# Tuning a nanobody against dicarbonyl and L-xylulose reductase

The target is dicarbonyl and L-xylulose reductase, from a bony vertebrate, and the sequence shown may cover only one domain. The site combines helical surfaces with neighbouring loops. The binder is a 125-residue nanobody, numbered sequentially along its chain rather than by an antibody scheme.

Target sequence: MWSCWSGVQRAIEMIRGLEHLSYKERPRIGRAVAVALCKAGARVTALSRTAADLESLVRECPGIEPLCLDLADWDATEAAVGAAGPFELLVNNAAVAMLQPFLQVTREAVKRSFDVNFRAVLHVSQIVARQMIAQGLPGAIVNVSSQASQRALRDHAVYCSTKSALDMLSKVMAMELGPHKIRVNTVNPTVVMTDMGRINWSDPQKSAAMINRIPLGKFAEVDDVVNSILFLLSDKSAMTTGSSLMVDGGFLVS

Starting nanobody: QVQLVETGGGLVQTGGSLRLSCKASGRTSYIFVMGWFRQAPGKERDFVAKIGVRNGYTTYADSVKGRFTISRDNASNMVYLLMNNLKPEDTAVYYCAAIDWRDVSVSSRENYTYWGQGTQVTVSS

A model of the two together, with the target as the first chain:
């Protein structure tokens, strides 16, 4: 089904290492997306600030082209992503989650969270969208958001805010880039069963409390999120733009 | 900071062939698309063909499909337009043009940043 991106030359994905602990699931999803795109026949450029993660990824899928840089560095990002293009597919999966009680939110956490979760996404998307328009070919962008864009979570004031902003940015991008045959959508996952997620949720009482809030009665797997991203990148979603696809087992509506 | 120089124009009889060349020089790393336009006397400049310099994807105006072929040599920063089965209506000044991706705007459908001086092609009967 996803075995060939006919006509696709290049995909770029922003894959981040975590700066501050609490949401370690995102690097696993980013890695799995890069591998799945590579196996589906895309030429993948994987962008991360963590060289070791990129080296490990290239060992798993040698066709992946690594791009090591910190997205907070505007000029380096412009130069590197510009030189690596052009791309037909973009996945923005880079995020940091600096969790702090509301009254203890620091200036540093606000700046870093918005620099990575919002500003870097805007900037990379500008670069890649200009490349797509210059080529004159259809394009697709998926921004990995979160159910937290639409649901308040304790200690997530900044994270929720950045993901809400990302959802709205994605709608504006879809509106303005649609005339150029570029689709833009978000995927909004909740708790995902990565290896670390299985450890963090192994307590039966903690697990049961969260699962009771999920209509489908289980945590998502990495592939549940990856499959939704691949769908939104593919021509099977050709009339889908400006949307937010919840991959949360129904958590948000419960 | 990109210069485009066309060569290969000239006089050719109907049914003949001609190959135009365009050399890009200067800071070409941001050029993703190169193309050809033409302008006949008293007419507006018309799109002829374009090529993605990194991906090789080509697009042609309907009036030249099947007769003209655009190609590239990235090692030399050259783009070529092979024109076969030429007709008198192909007589025009042919311009090489290039898109710098940094100058592309969402509000514009045509974003050619750099233009050559043009080369005359004349097709006689």
């Amino acid at each position: 089904m996803w075995s060939c991106w006919s006509g696709v030359q290049r995909a770029i994905e922003m894959i981040r290492g975590l700066e501050h602990l609490s949401y370690k699931e995102r690097p696993r999803i980013g890695r799995a997306v890069a591998v799945a795109l590579c196996k589906a026949g895309a030429r993948v450029t994987a962008l991360s600030r963590t060289a070791a993660d990129l080296e490990s990824l290239v060992r798993e899928c040698p066709g992946i082209e690594p791009l090591c840089l910190d997205l907070a560095d505007w000029d380096a990002t412009e130069a590197a992503v510009g030189a690596a293009g052009p791309f037909e597919l973009l996945v923005n999966n880079a995020a940091v989650a600096m969790l702090q009680p509301f009254l203890q939110v620091t200036r540093e956490a606000v700046k870093r969270s918005f620099d990575v979760n919002f500003r870097a996404v805007l900037h990379v998307s500008q670069i890649v969208a200009r490349q797509m328009i210059a080529q004159g070919l259809p394009g697709a962008i998926v921004n990995v958001s979160s159910q937290a864009s639409q649901r308040a979570l304790r200690d997530h004031a900044v994270y929720c805010s950045t993901k809400s902003a990302l959802d709205m940015l994605s709608k504006v991008m879809a509106m303005e880039l649609g005339p150029h045959k570029i689709r833009v959508n978000t995927v909004n996952p909740t708790v995902v069963m990565t290896d670390m997620g299985r450890i963090n949720w192994s307590d039966p009482q903690k697990s049961a409390a969260m699962i009771n809030r999920i209509p489908l009665g289980k945590f998502a797997e990495v592939d549940d999120v990856v499959n939704s991203i691949l769908f939104l990148l593919s021509d099977k979603s050709a009339m889908t733009t400006g949307s937010s696809l919840m991959v949360d087992g129904g958590f948000l509506v419960s | 900071q990109v210069q485009l120089v066309e060569t290969g124009g000239g006089l050719v009889q109907t049914g003949g062939s001609l190959r135009l060349s365009c050399k890009a020089s200067g800071r070409t790393s941001y050029i993703f698309v190169m193309g050809w336009f033409r302008q006949a006397p008293g007419k507006e400049r018309d799109f002829v063909a374009k090529i993605g310099v990194r991906n090789g994807y080509t697009t042609y105006a309907d009036s030249v499909k099947g007769r003209f072929t655009i190609s590239r040599d990235n090692a030399s920063n050259m783009v070529y337009l092979l024109m076969n089965n030429l007709k008198p209506e192909d007589t025009a000044v042919y311009y090489c043009a290039a898109i710098d991706w940094r100058d592309v705007s969402v509000s514009s459908r045509e974003n050619y940043t750099y233009w050559g001086q043009g080369t005359q092609v004349t097709v006689s009967s």

All structures and binding effects here, however plausible, are computed rather than measured.

Initially, the nanobody's CDR1 loop lies against target G85, P86 and Q131. CDR2 reaches A83, G85, P86, Q135 and L137, while CDR3 covers G82, the helix spanning I127 to A134, and the region from E176 to H180. Each variant is compared with the parent sequence, the best design up to that point.

## 1. K50M

Binder K50, in CDR2, only grazes target Q135 and G136. K50M: probably a much worse binder, so the parent sequence stays.

The variant has no reliable modelled pose. Such faint contacts do not explain the loss, though the lysine may help organize the binding loops.

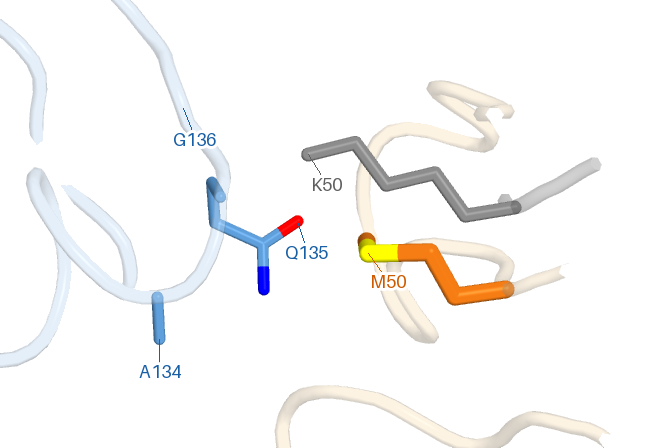
K50M beside target A134, Q135 and G136, with the old side chain gray, the new one orange and target residues blue. Only one of the repeated predictions is pictured each time, with dashes for its possible hydrogen bonds; only those that persist from model to model count as bonds in the text.

## 2. R102D

Binder R102, in CDR3, just brushes target R130. The R102D substitution is predicted to reduce affinity sharply and is discarded.

No convincing complex emerges. The change shortens the side chain and reverses its charge, so this part of the target may prefer a long, positive partner.

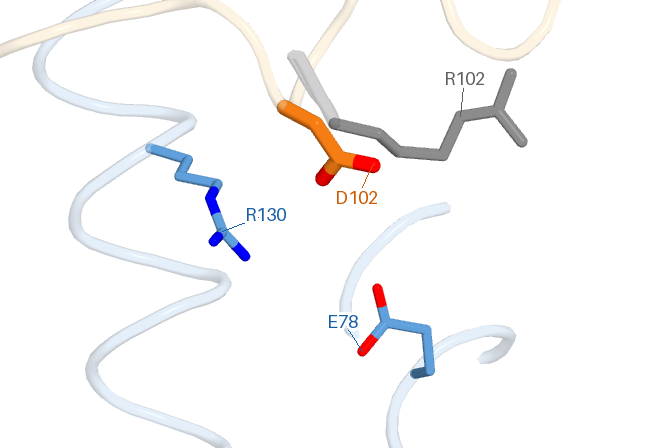
R102D laid onto the parent's pose, with target E78 and R130.

## 3. Y57R and V106L

In CDR2, binder Y57 rests on target L137. In CDR3, V106 packs against target E176 and L177, and its backbone hydrogen-bonds to H180. Think of Y57R with V106L as a predicted upgrade to binding; this variant becomes the parent sequence.

R57 still touches L137 and adds a salt bridge to target E88. L106 keeps E176 and the hydrogen bond, but packs against H180 instead of L177. Longer reach could help at either position, and the credit cannot be divided.

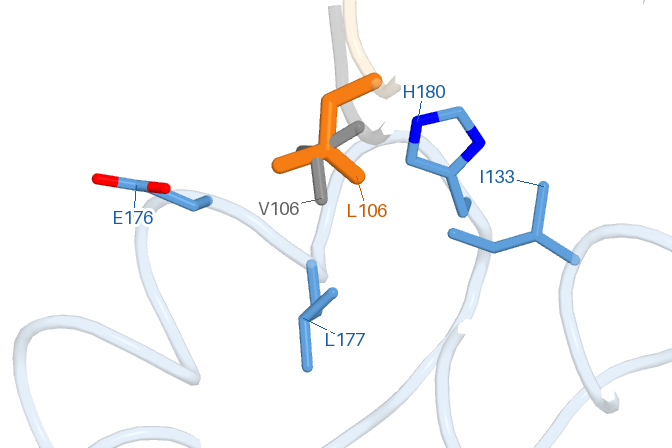
V106L with target I133, E176, L177 and H180.

## 4. R109F

Binder R109, in CDR3, makes no lasting contact with the target. R109F: probably a worse binder, and not kept.

F109 finds no partner either, while binder V104 loses its packing against target R130. Replacing a charge with a hydrophobic ring may disturb the loop from a distance.

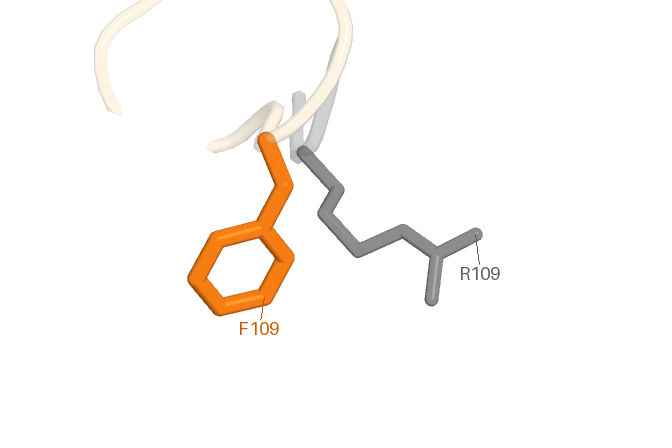
R109F, with no target residue close enough to draw.

## 5. V33I and D103F

Binder V33, in CDR1, lightly touches target A134 and Q135, while D103, in CDR3, has no steady partner on the target. Together, V33I and D103F are expected to reduce affinity greatly, so both are dropped.

The pose becomes uncertain. Isoleucine might crowd the interface, or losing aspartate might reshape CDR3, but this pair cannot distinguish those possibilities.

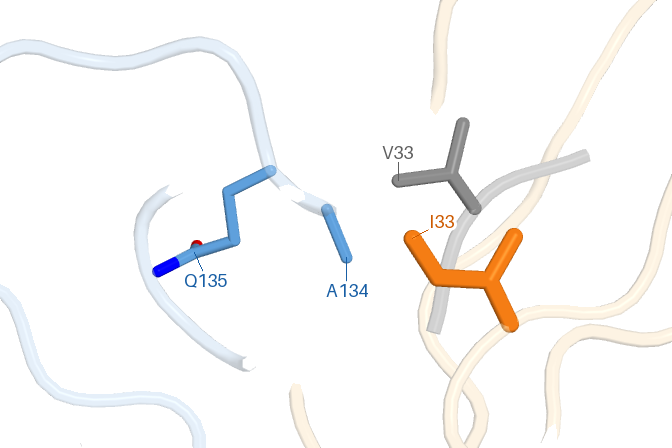
V33I beside target A134 and Q135.

## 6. Y30D

Binder Y30, in CDR1, has no sustained contact with the target. Think of Y30D as an upgrade to predicted binding, carried into the new parent sequence.

D30 makes no steady contact either, but binder R102 now forms a salt bridge with target E78. The benefit seems indirect, perhaps arising from how the loops settle. That bridge also suggests why R102D fares badly: it puts one acid near another.

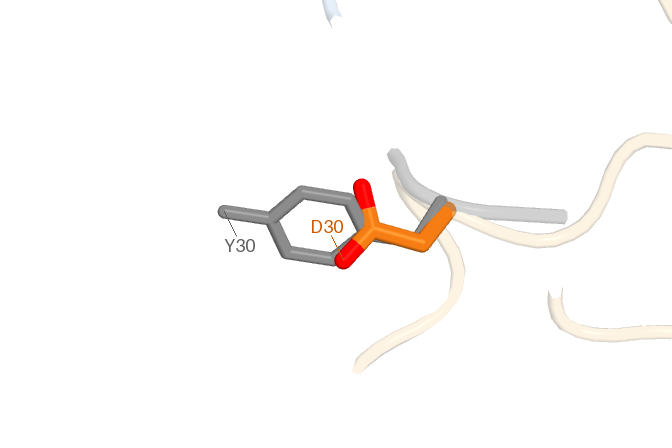
Y30D, with no target residue near enough to show.

## 7. V104I

Binder V104, in CDR3, nestles against target R130, I133 and A134. V104I: probably a far worse binder, so valine stays.

The variant cannot be placed confidently on the target. Isoleucine is only one methylene larger, which suggests a snug fit against this helix.

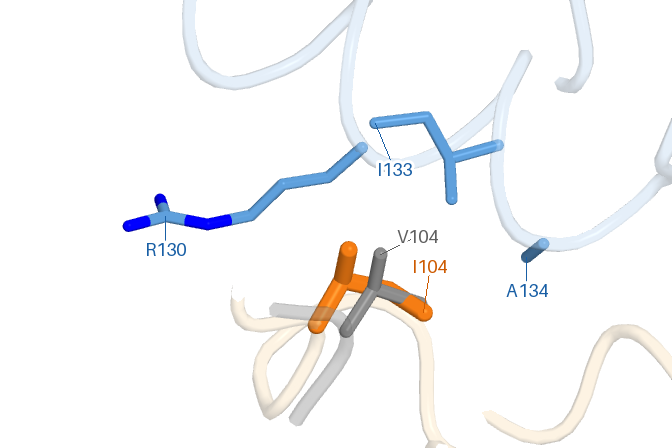
V104I with target R130, I133 and A134.

## 8. W101H and L106N

Both positions lie in the binder's CDR3. W101 spreads across target G82, I127, R130 and Q131, while L106 packs against E176 and H180 and hydrogen-bonds to H180 through its backbone. The W101H and L106N substitutions are predicted to weaken affinity severely, and neither is retained.

No dependable pose remains. Both changes replace hydrophobic surface with more polar groups, so either could undermine the packing.

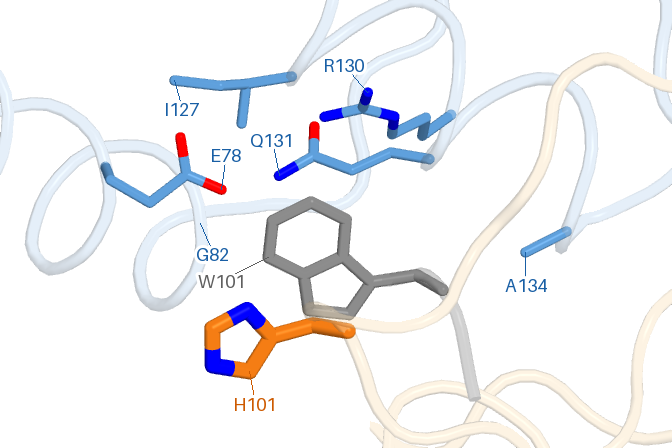
W101H with target E78, G82, I127, R130, Q131 and A134.

## 9. F32L

Binder F32, in CDR1, lies on target G85, P86 and Q131. Think of F32L as a major upgrade to modelled binding; it joins the parent sequence.

L32 keeps P86 and Q131, trades G85 for A134, and gains a backbone hydrogen bond to target Q135. Binder R54 shifts a hydrogen bond from the backbone of target A83 to that of G82 and packs against A83. Binder R57 gains a hydrogen bond to the backbone of target V8, although L106 loses its bond to H180. Leucine's smaller, branched shape probably lets the nanobody seat itself better while still filling the space.

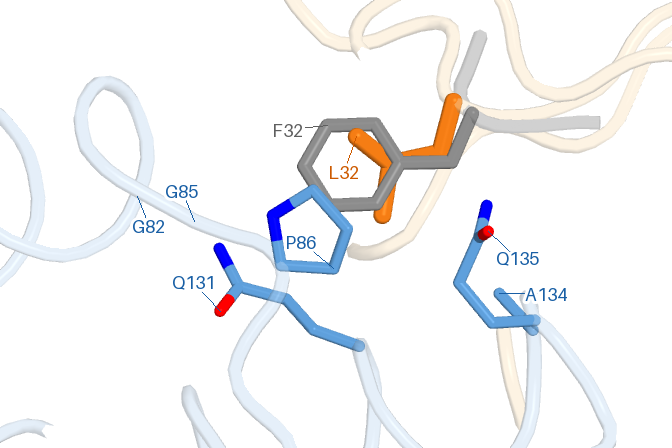
F32L with target G82, G85, P86, Q131, A134 and Q135.

## 10. W101N

Binder W101 now covers target E78 as well as G82, I127, R130 and Q131. W101N: probably a much worse binder, so the parent sequence stands.

The model yields no trustworthy pose. This change stands alone, showing that replacing the tryptophan can be enough to upset the predicted complex. A small amide presumably cannot span neighbouring helices as the broad indole ring does.

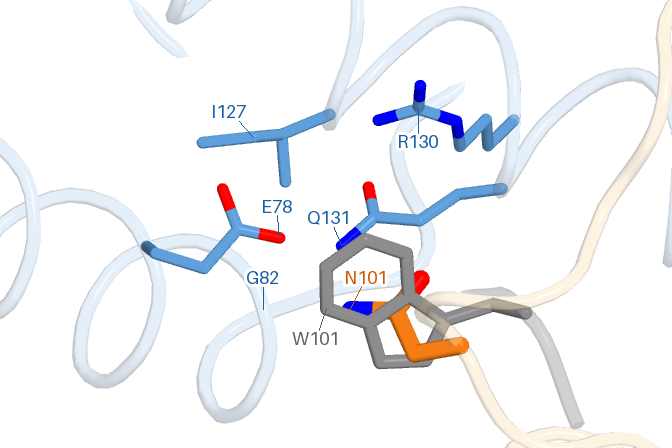
W101N with target E78, G82, I127, R130 and Q131.

## 11. R57H

Binder R57 packs against target V8 and L137, hydrogen-bonds to the V8 backbone and forms a salt bridge with E88. The R57H substitution is roughly neutral for predicted affinity, and the parent keeps arginine.

H57 retains only the L137 packing. The polar contacts therefore seem to add little overall, perhaps because water competes for them.

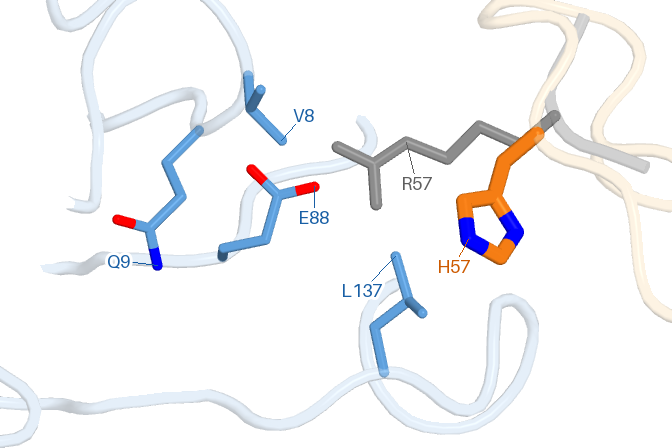
R57H with target V8, Q9, E88 and L137.

## 12. R102Y

Binder R102 lies against target E78 and forms a salt bridge with it. Think of R102Y as a steep downgrade to predicted binding, and it is set aside.

Y102 hydrogen-bonds to E78, but a neutral hydroxyl is probably a poor substitute for the charge. Elsewhere, binder R57 stops packing against target V8, and V104 loses its backbone hydrogen bond to target R130.

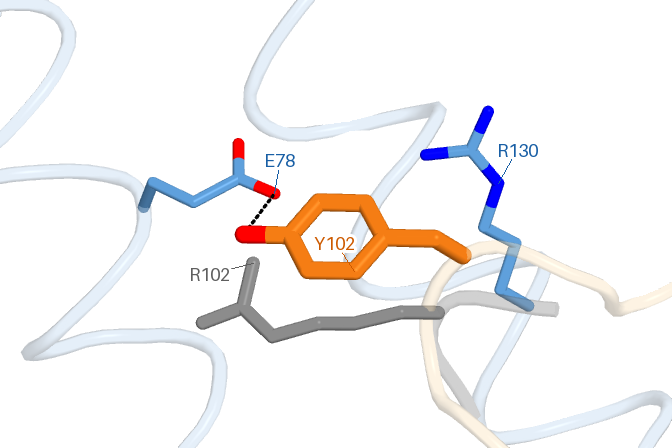
R102Y with target E78 and R130.

## 13. L32A and R102Y

Binder L32 packs against target P86, Q131 and A134, with a backbone hydrogen bond to Q135, while R102 pairs with target E78. L32A with R102Y: probably a far worse binder, and not carried forward.

No credible pose is found. Alanine may leave a gap, but R102Y is already damaging alone, so the cost of L32A remains uncertain.

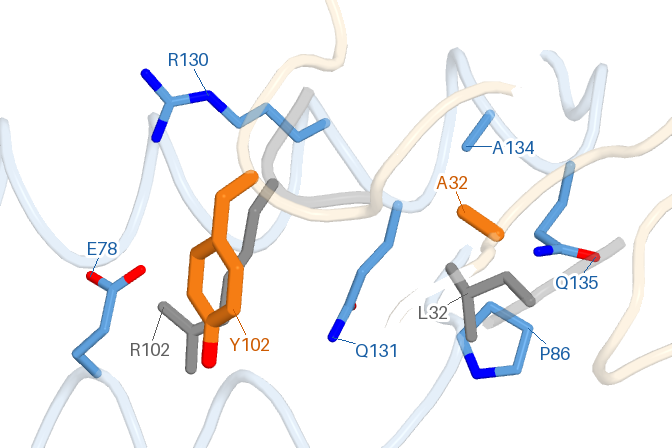
L32A and R102Y with target E78, P86, R130, Q131, A134 and Q135.

## 14. V104S

Binder V104 packs against target R130, I133 and A134, and its backbone hydrogen-bonds to R130. The V104S substitution is predicted to reduce affinity, leaving the parent sequence unchanged.

S104 only skims R130. Binder W101 also loses its packing on target E78, and L106 loses its packing on E176. With serine apparently too small and polar, and isoleucine too large, valine seems well matched to this spot.

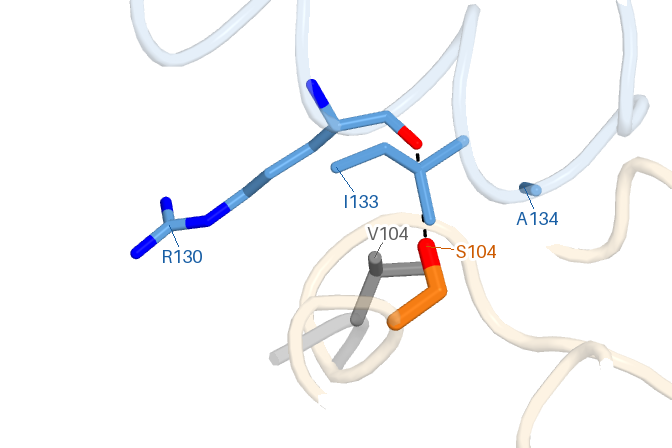
V104S with target R130, I133 and A134.

## What this target wants from a binder

The best design is variant 9, which carries Y30D, F32L, Y57R and V106L. It has a confidently modelled interface and is predicted to bind far better than the starting nanobody.

Final nanobody: QVQLVETGGGLVQTGGSLRLSCKASGRTSDILVMGWFRQAPGKERDFVAKIGVRNGRTTYADSVKGRFTISRDNASNMVYLLMNNLKPEDTAVYYCAAIDWRDVSLSSRENYTYWGQGTQVTVSS

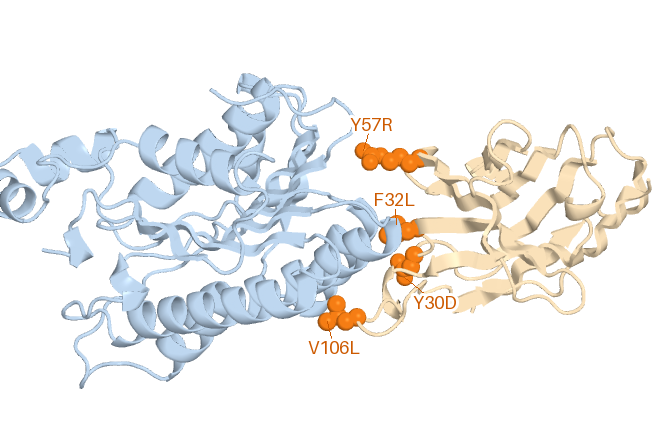
The final complex, with the target pale blue, the binder pale orange and side chains that differ from the start as orange spheres.

The predictions favor close-fitting hydrophobic side chains along the target helix from I127 to Q135: leucine at binder position 32, tryptophan at 101 and valine at 104. They also favor arginine at 102, opposite target E78. Binder R54, N55 and I99 add contacts but are untested, and L106, against target E176 and H180, is never tested alone. Position 57, over target L137, accepts arginine or histidine.

The predictions argue against a small polar residue at 101, a larger or a smaller, polar one at 104, and losing the positive charge at 102. Positions with little or no target contact also deserve care: the models prefer aspartate to tyrosine at 30, and disfavor hydrophobic replacements for K50 and R109.